# Nanobody mutations against a HIG1 domain-containing protein

The target is a HIG1 domain-containing protein from Methylobacteriaceae.

Target sequence: MSKFTYGAASFAGGVLLMLYVAQLAHKATKLGHSISHFMITDNWQITVAAAVMMIAGYQIMMKAKKEA

Starting nanobody, numbered sequentially along the chain: QVQLQESGGGLVQPGGSLRLSCAASGFTFAKYYMGWFRQAPGKEREFVAASSSGSGYTNYADSVKGRFTISTDNAKNTVYLQMNSLNSGDTAVYYCAALVLRPLSPFFYLYPDYWGQGTQVTVSS

A model of the two together, with the target as the first chain:
Amino acid sequence: MSKFTYGAASFAGGVLLMLYVAQLAHKATKLGHSISHFMITDNWQITVAAAVMMIAGYQIMMKAKKEA
Amino acid sequence: QVQLQESGGGLVQPGGSLRLSCAASGFTFAKYYMGWFRQAPGKEREFVAASSSGSGYTNYADSVKGRFTISTDNAKNTVYLQMNSLNSGDTAVYYCAALVLRPLSPFFYLYPDYWGQGTQVTVSS
């Protein structure tokens, strides 16, 4: 796989993981919990991992385009 | 296969106290996000209280703040609702509901929320 493809996969995976944790947070609000408490206080590890994958994936994609 | 079982309901006089339990089974070593709801005859179900297993988060409806206290026993996977200073407006069927979260089990699971069968609380003189 090319460097660009690795970067794109990381970015897409990060987006999907972020959507997943946000969807879980939304289900928790139906039981009287808060989105921000769910995503930032209780499950910050997943949220941060998703953000890192998005940032790193974007950076890898941009570096691969420069080297082409 | 998560199951929730409410218990502790009954008949109590105004000003009395009652403790409800919600015992959860069918999972181990998981986070859960609990809510207590109640429904009086002819009324819509309303939120009462919420707690999480991991963070000490609690939330209460304004109508029960200061009178009701939610607590957990994680060793028994049980959530308690201590109801004090009960009045006739608290008469309802009380339900517990849960969202059970297992760490990163992503392939198949948006987990459904789970509901118990309900326990009746009646406040009358």
């Amino acid at each position: 796989m090319s460097k660009f493809t690795y970067g794109a996969a990381s970015f897409a995976g990060g987006v999907l993981l972020m959507l997943y944790v946000a969807q879980l947070a939304h289900k928790a609000t139906k039981l009287g919990h808060s989105i921000s408490h769910f995503m930032i206080t209780d499950n910050w590890q997943i949220t941060v991992a998703a953000a890192v994958m998005m940032i790193a994936g974007y950076q890898i994609m941009m570096k691969a385009k420069k080297e082409a | 296969q998560v199951q929730l079982q409410e218990s502790g309901g009954g008949l109590v006089q105004p000003g009395g106290s009652l403790r409800l339990s919600c015992a959860a089974s069918g999972f181990t070593f998981a986070k859960y996000y609990m809510g207590w709801f109640r429904q009086a005859p002819g009324k819509e179900r309303e939120f009462v209280a919420a707690s999480s297993s991991g963070s000490g988060y609690t939330n209460y409806a304004d109508s029960v703040k200061g009178r009701f206290t939610i607590s957990t026993d994680n060793a028994k996977n049980t959530v308690y609702l201590q109801m004090n200073s009960l009045n006739s407006g608290d008469t309802a069927v009380y339900y517990c509901a849960a969202l059970v979260l297992r760490p990163l089990s992503p392939f198949f699971y948006l987990y459904p929320d789970y509901w118990g069968q309900g326990t009746q609380v009646t406040v009358s003189s």

All structures and outcomes here are computed, and none has been confirmed by experiment.

## Trial 1

The binder's alanine 50 to leucine (CDR2) is paired with leucine 99 to tyrosine (CDR3). Ala50 lies against target Gly32 and His33, and Leu99 against target Lys27 and Ala28. The variant's predicted grip is far looser than before. No reliable pose emerges, and either larger side chain may crowd its site.

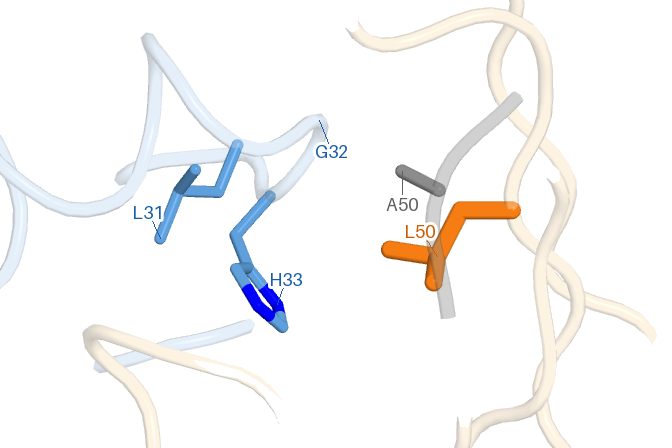
Alanine 50 to leucine near target Leu31, Gly32 and His33, with the old side chain gray, the new one orange and target residues blue. Each close-up shows one of several predicted models, with close polar atoms joined by dashes; the description keeps to bonds found in a majority of the models.

## Trial 2

Serine 52 to threonine (CDR2) accompanies leucine 110 to glutamine (CDR3). Ser52 grazes target His33 and Asp42, while Leu110 rests on target Tyr20. The pair weakens predicted binding and leaves the pose uncertain. Polar glutamine may suit the aromatic ring less well than leucine, though neither mutation is isolated.

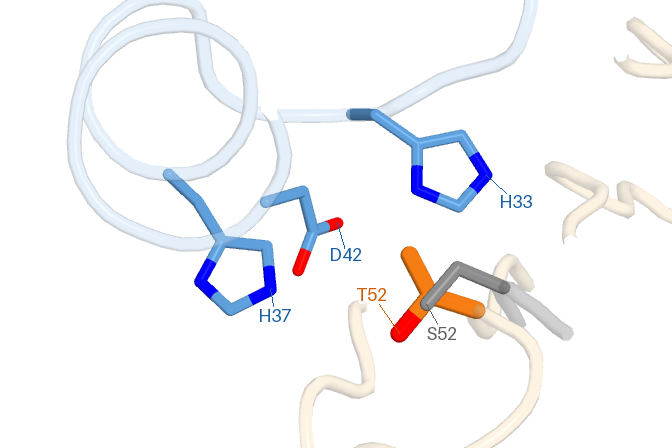
Serine 52 to threonine, with target His33, His37 and Asp42.

## Trial 3

Alanine 50 to isoleucine joins aspartate 113 to glutamate (CDR3). Ala50 meets the target's Gly32–His33 loop, and Asp113 only brushes target Lys27. Should the binder carry both, its affinity is expected to fall sharply. The complex cannot be modelled with confidence. Branched isoleucine may crowd the loop, but the glutamate could equally be responsible.

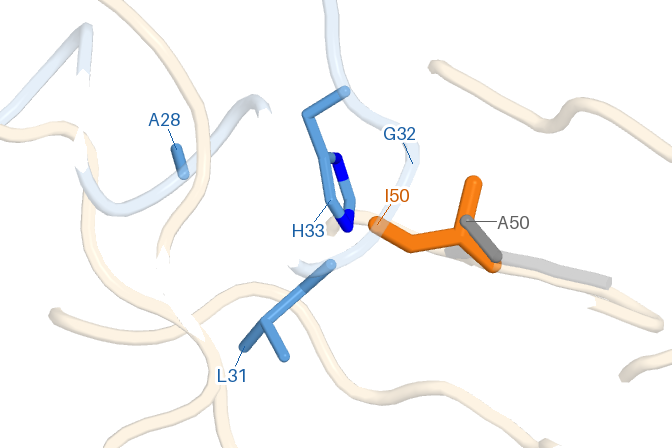
Alanine 50 to isoleucine, overlaid on the earlier pose, near target Gly32 and His33.

## Trial 4

Lysine 31 to threonine (CDR1) comes with leucine 99 to aspartate. Lys31 hydrogen-bonds to target Asn43 and the Asp42 backbone, and Leu99 contacts target Lys27 and Ala28. Predicted binding deteriorates greatly, with no dependable pose. Threonine may be too short for those bonds, and aspartate puts a charge into a largely nonpolar contact.

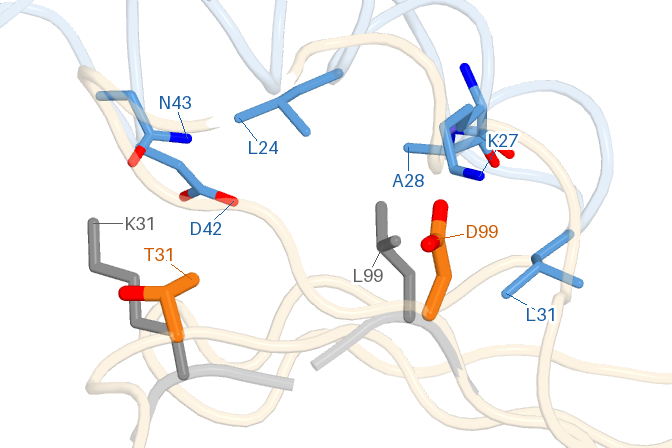
Leucine 99 to aspartate and lysine 31 to threonine, overlaid on the earlier pose, with target Lys27, Ala28, Asp42 and Asn43.

## Trial 5

CDR2 receives serine 52 to arginine and serine 55 to asparagine. Ser52 lightly touches target His33 and Asp42, and Ser55 hydrogen-bonds to that aspartate. Carrying both, the binder is predicted to bind far worse than the working design, still the starting sequence. Its placement is unresolved. Arginine may not fit at 52, or asparagine may disturb the bond to Asp42.

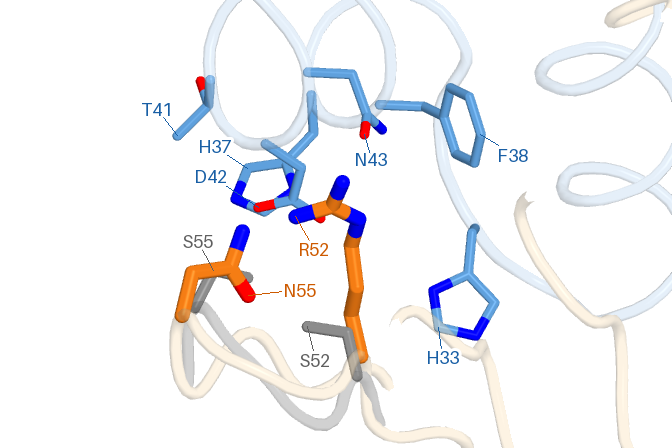
Serine 52 to arginine and serine 55 to asparagine, overlaid on the earlier pose, near target His33, His37 and Asp42.

## Trial 6

Aspartate 113 to glutamate is made alone, at a residue in marginal contact with target Lys27. The modelled grip is much looser than before, and no credible pose results. The contacts do not explain so large an effect from one extra methylene. This mutation alone could, however, account for trial 3.

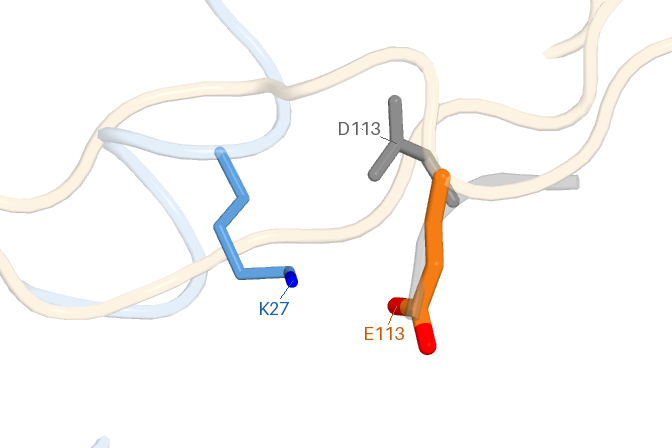
Aspartate 113 to glutamate, overlaid on the earlier pose, beside target Lys27.

## Trial 7

Serine 51 to tyrosine (CDR2) is combined with leucine 99 to methionine. Ser51 bonds through its backbone to target His33, and Leu99 lies on target Lys27 and Ala28. The pair leaves predicted binding about unchanged and is not retained.

Tyr51 keeps the backbone bond, and flexible, nonpolar Met99 preserves leucine's contacts while reaching target Phe38. Binder Ser52 and Ser55 gain hydrogen bonds to target Asp42 and His37 respectively, and Tyr109 meets target Ile46. Binder Tyr57 loses its bond to the target's Gly32 backbone, perhaps offsetting the gains.

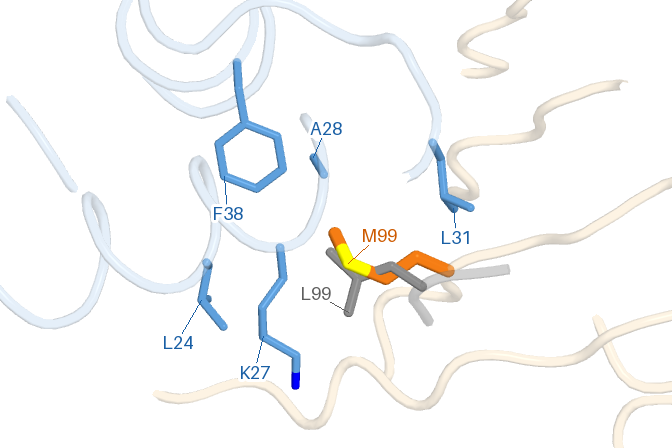
Leucine 99 to methionine, with target Lys27, Ala28 and Phe38.

## Trial 8

Tyrosine 111 to proline alters a CDR3 residue whose backbone hydrogen-bonds to target Lys27. With proline, the binder's computed affinity rises, and this variant becomes the working design. The bond persists, and binder Leu110 now also contacts target Leu24. Proline restricts the backbone and may hold CDR3 in a shape that suits the target helix.

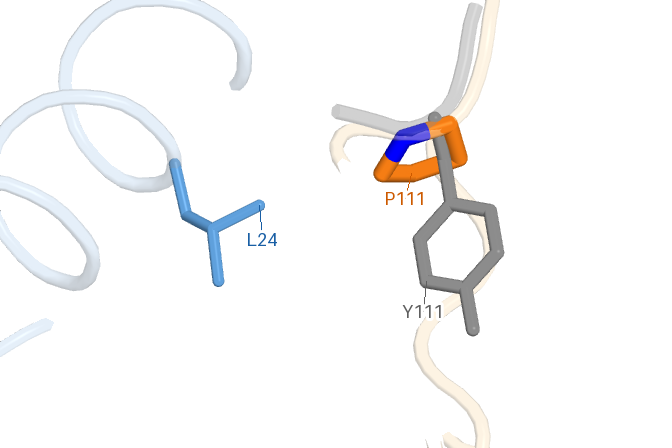
Tyrosine 111 to proline, beside target Leu24.

## Trial 9

Methionine 34 to isoleucine (CDR1) accompanies serine 55 to arginine. The Met34 backbone bonds to target His33, and Ser55 hydrogen-bonds to target Asp42. Predicted binding improves, and both mutations are carried forward. Ile34 keeps the backbone bond, while Arg55 lies against Asp42 and forms a salt bridge with it. That charge pairing is a plausible cause, although isoleucine may contribute.

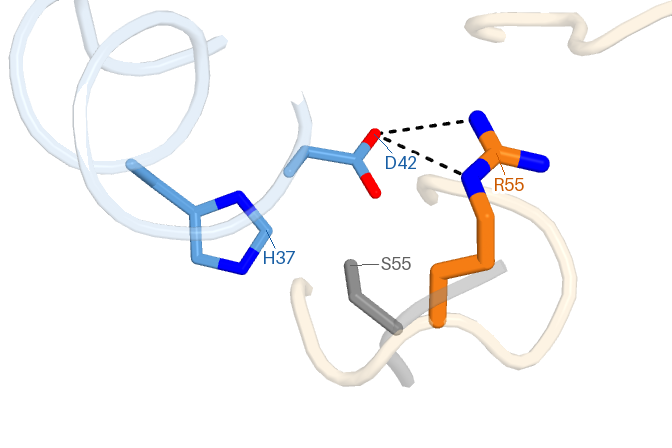
Serine 55 to arginine, with target His37 and Asp42.

## Trial 10

Tyrosine 57 to serine (CDR2) is paired with phenylalanine 108 to leucine (CDR3). Tyr57 bonds to the target's Gly32 backbone and covers His33, Ser34 and His37, while Phe108 contacts target Leu16 and Tyr20. The variant is predicted to bind worse than the working design. Ser57 retains only His37 and Leu108 only Tyr20, suggesting that the smaller side chains cover too little surface.

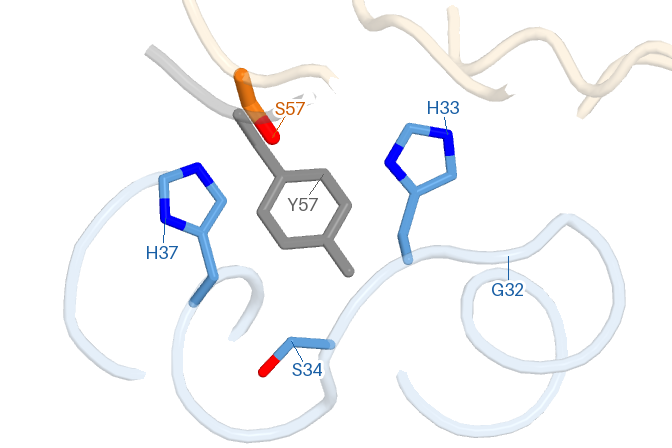
Tyrosine 57 to serine, with target Gly32, His33, Ser34 and His37.

## Trial 11

Phenylalanine 29 to asparagine (CDR1) joins aspartate 113 to glutamate. Phe29 makes no consistent target contact, and Asp113 by now forms a salt bridge with target Lys27. The predicted grip is tighter than before, and both mutations enter the working design.

Asn29 likewise has no stable contact. Glu113 gives up the salt bridge and merely skims target Lys27, Lys30 and Leu31, while binder Ala97 gains contact with Leu31. The contacts do not clearly explain the gain. The contrast with trial 6 suggests that glutamate's effect depends on the rest of the binder.

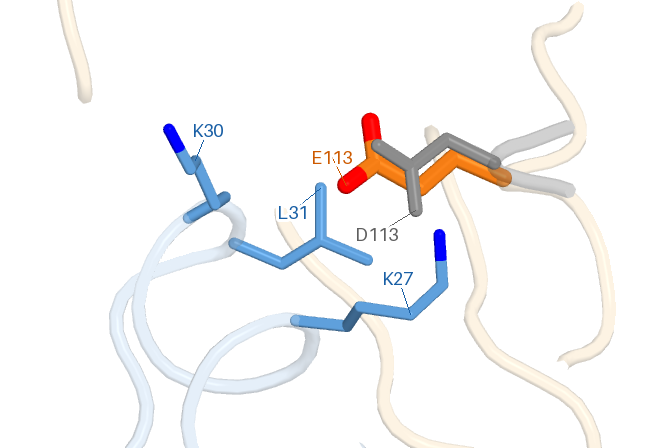
Aspartate 113 to glutamate, with target Lys27, Lys30 and Leu31.

## Trial 12

Tyrosine 33 to phenylalanine removes a hydroxyl from CDR1. Binder Tyr33 sits against target His33, Phe38 and Asp42 and hydrogen-bonds to Asp42 and Asn43. The mutation greatly weakens predicted binding.

Phe33 keeps the packing but loses the hydrogen bonds. Binder Arg55 also loses its hold on target Asp42 and a backbone bond to His37, although Glu113 gains a salt bridge with target Lys27. The hydroxyl appears to organize the polar contacts around Asp42.

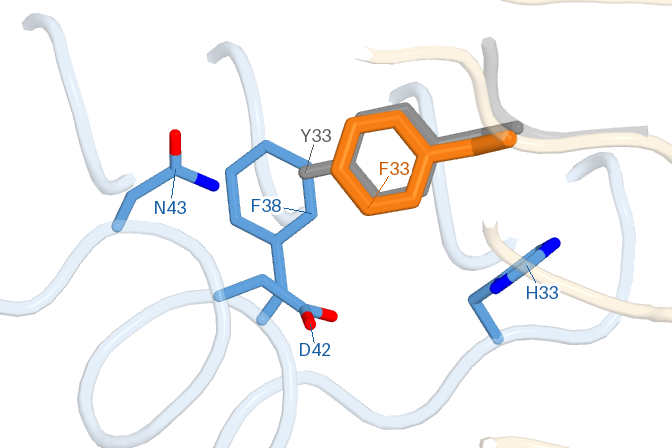
Tyrosine 33 to phenylalanine, with target His33, Phe38, Asp42 and Asn43.

## Trial 13

Tyrosine 33 to lysine comes with alanine 50 to lysine. Both original residues touch target His33, and Tyr33 also bonds to target Asp42 and Asn43. Should the binder carry both lysines, its affinity is expected to drop steeply. No trustworthy pose is found. Lysine lacks tyrosine's ring and hydroxyl, and may be too long for position 50.

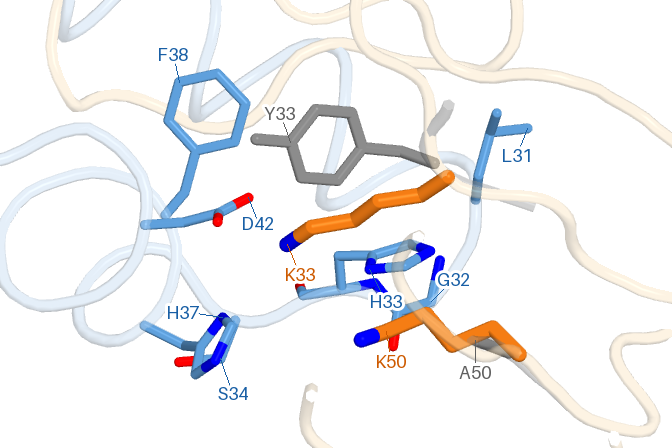
Tyrosine 33 to lysine and alanine 50 to lysine, overlaid on the earlier pose, near target Gly32, His33 and Asp42.

## Trial 14

CDR3 receives leucine 99 to lysine and leucine 110 to phenylalanine. Leu99 contacts target Lys27 and Ala28, and Leu110 spans target Tyr20, Gln23 and Leu24. Modelled binding deteriorates severely, and the pose is undetermined. Lys99 may be repelled by target Lys27, or Phe110 may fit the helix poorly.

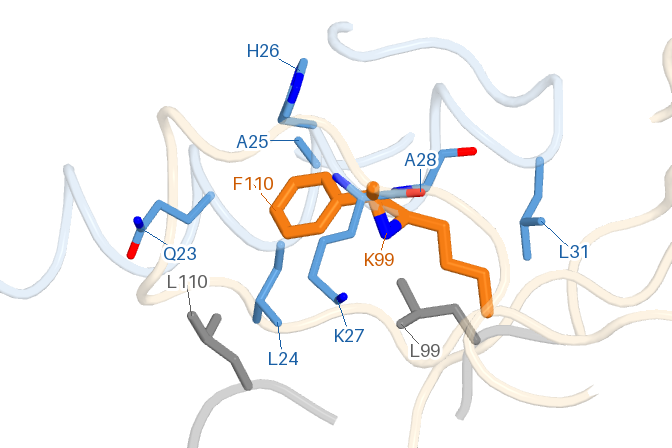
Leucine 110 to phenylalanine and leucine 99 to lysine, overlaid on the earlier pose, near target Gln23, Leu24, Lys27 and Ala28.

## Trial 15

Isoleucine 34 to methionine and glutamate 113 to aspartate restore two starting residues. The Ile34 backbone bonds to target His33, and Glu113 grazes target Lys27, Lys30 and Leu31. Carrying both, the binder is predicted to bind worse than the working design.

Met34 keeps the bond, and Asp113 regains its salt bridge with Lys27. However, binder Arg55 loses its backbone bond to target His37 and its packing against Asp42, and Ala97 leaves target Leu31. These losses may outweigh the restored bridge.

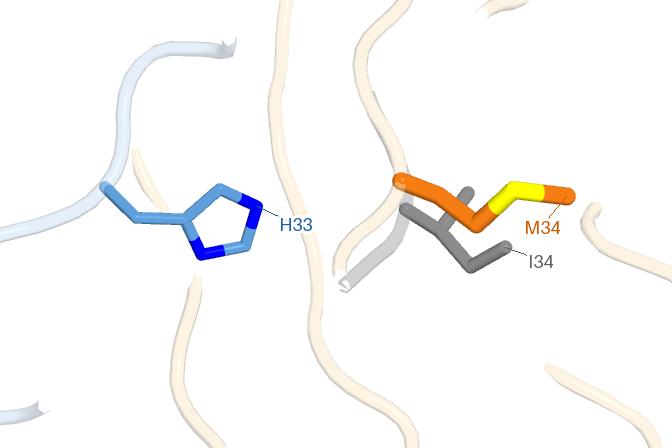
Isoleucine 34 to methionine, beside target His33.

## Trial 16

Serine 51 to alanine accompanies tyrosine 57 to arginine. The Ser51 backbone bonds to target His33, and Tyr57 engages target Gly32, His33, Ser34 and His37. The computed grip is far looser than before.

Ala51 preserves the backbone bond. Arg57 contacts and hydrogen-bonds to His37 but abandons the target loop, and binder Arg55 loses its His37 bond and Asp42 packing. Losing tyrosine's coverage of the loop is the likelier cause, though it is not isolated.

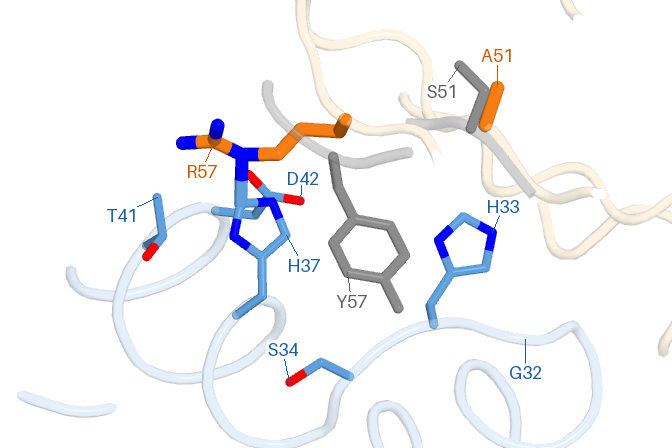
Tyrosine 57 to arginine and serine 51 to alanine, with target Gly32, His33, Ser34 and His37.

## Trial 17

Leucine 110 to glycine is paired with proline 111 to phenylalanine. Leu110 rests on target Tyr20, Gln23 and Leu24, while Pro111 touches Leu24 and bonds through its backbone to Lys27. The pair greatly weakens predicted binding.

Gly110 makes no lasting contact. Phe111 keeps proline's contacts and, like binder Pro106, now reaches target Tyr20. Binder Ala97 and Phe108 lose target Leu31 and Leu17 respectively, and Tyr109 loses its backbone bond to Tyr20. Adding glycine while removing proline may make CDR3 too flexible.

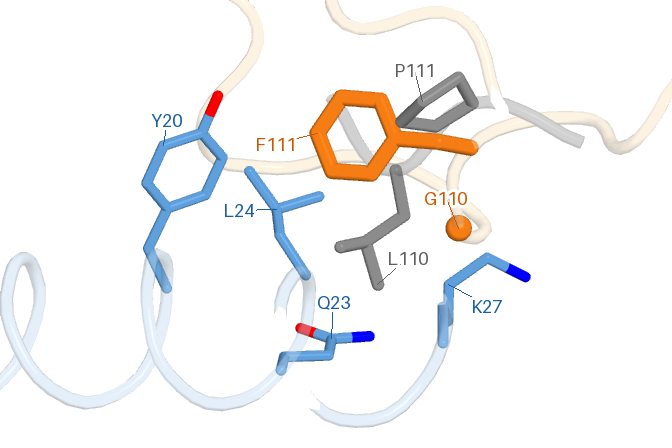
Proline 111 to phenylalanine and leucine 110 to glycine, with target Tyr20, Gln23, Leu24 and Lys27.

## Trial 18

Alanine 50 to valine joins tyrosine 57 to aspartate. Both original residues contact target Gly32 and His33, with Tyr57 extending to Ser34 and His37. With both mutations, expected affinity falls sharply and no convincing pose remains. Valine may crowd the loop, while aspartate is probably too short to cover it.

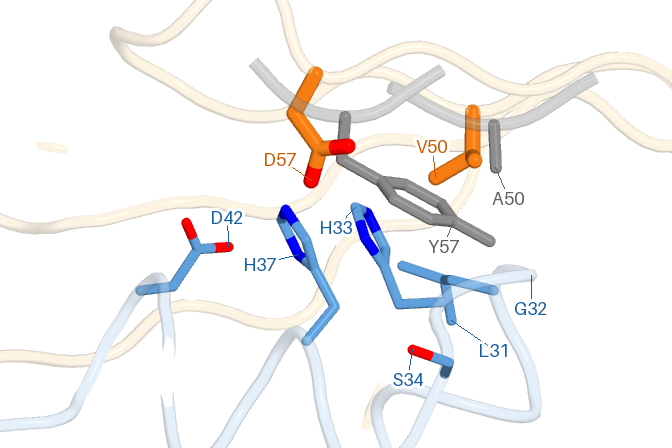
Tyrosine 57 to aspartate and alanine 50 to valine, overlaid on the earlier pose, near target Gly32, His33, Ser34 and His37.

## What the predictions favor

The best design comes from trial 11 and carries Asn29, Ile34, Arg55, Pro111 and Glu113. It is predicted to bind far better than the starting nanobody, with moderate confidence in its interface.

Final sequence: QVQLQESGGGLVQPGGSLRLSCAASGFTNAKYYIGWFRQAPGKEREFVAASSSGRGYTNYADSVKGRFTISTDNAKNTVYLQMNSLNSGDTAVYYCAALVLRPLSPFFYLPPEYWGQGTQVTVSS

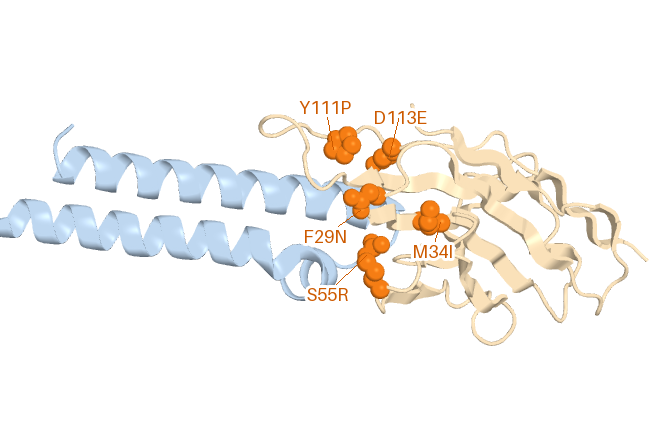
The final complex, with the target pale blue, the binder pale orange and side chains that differ from the start as orange spheres.

Around target Asp42 and Asn43, the predictions favor hydrogen-bond donors and positive charge: binder Lys31, Arg55 and especially Tyr33 with its hydroxyl. The target's Gly32–Ser34 loop appears to suit a small residue at binder position 50 and tyrosine at 57, supported by backbone bonds from 34 and 51. Along the target helix from Leu16 to Leu31, they favor nonpolar CDR3 side chains: leucine or methionine at 99, Leu101, Phe108, Leu110 and a rigid Pro111.

They argue against removing the Tyr33 hydroxyl and, on evidence from paired mutations only, against bulk at 50, charge at 99 and replacement of Tyr57 or Leu110. Glutamate at 113 is favored only alongside the other retained mutations.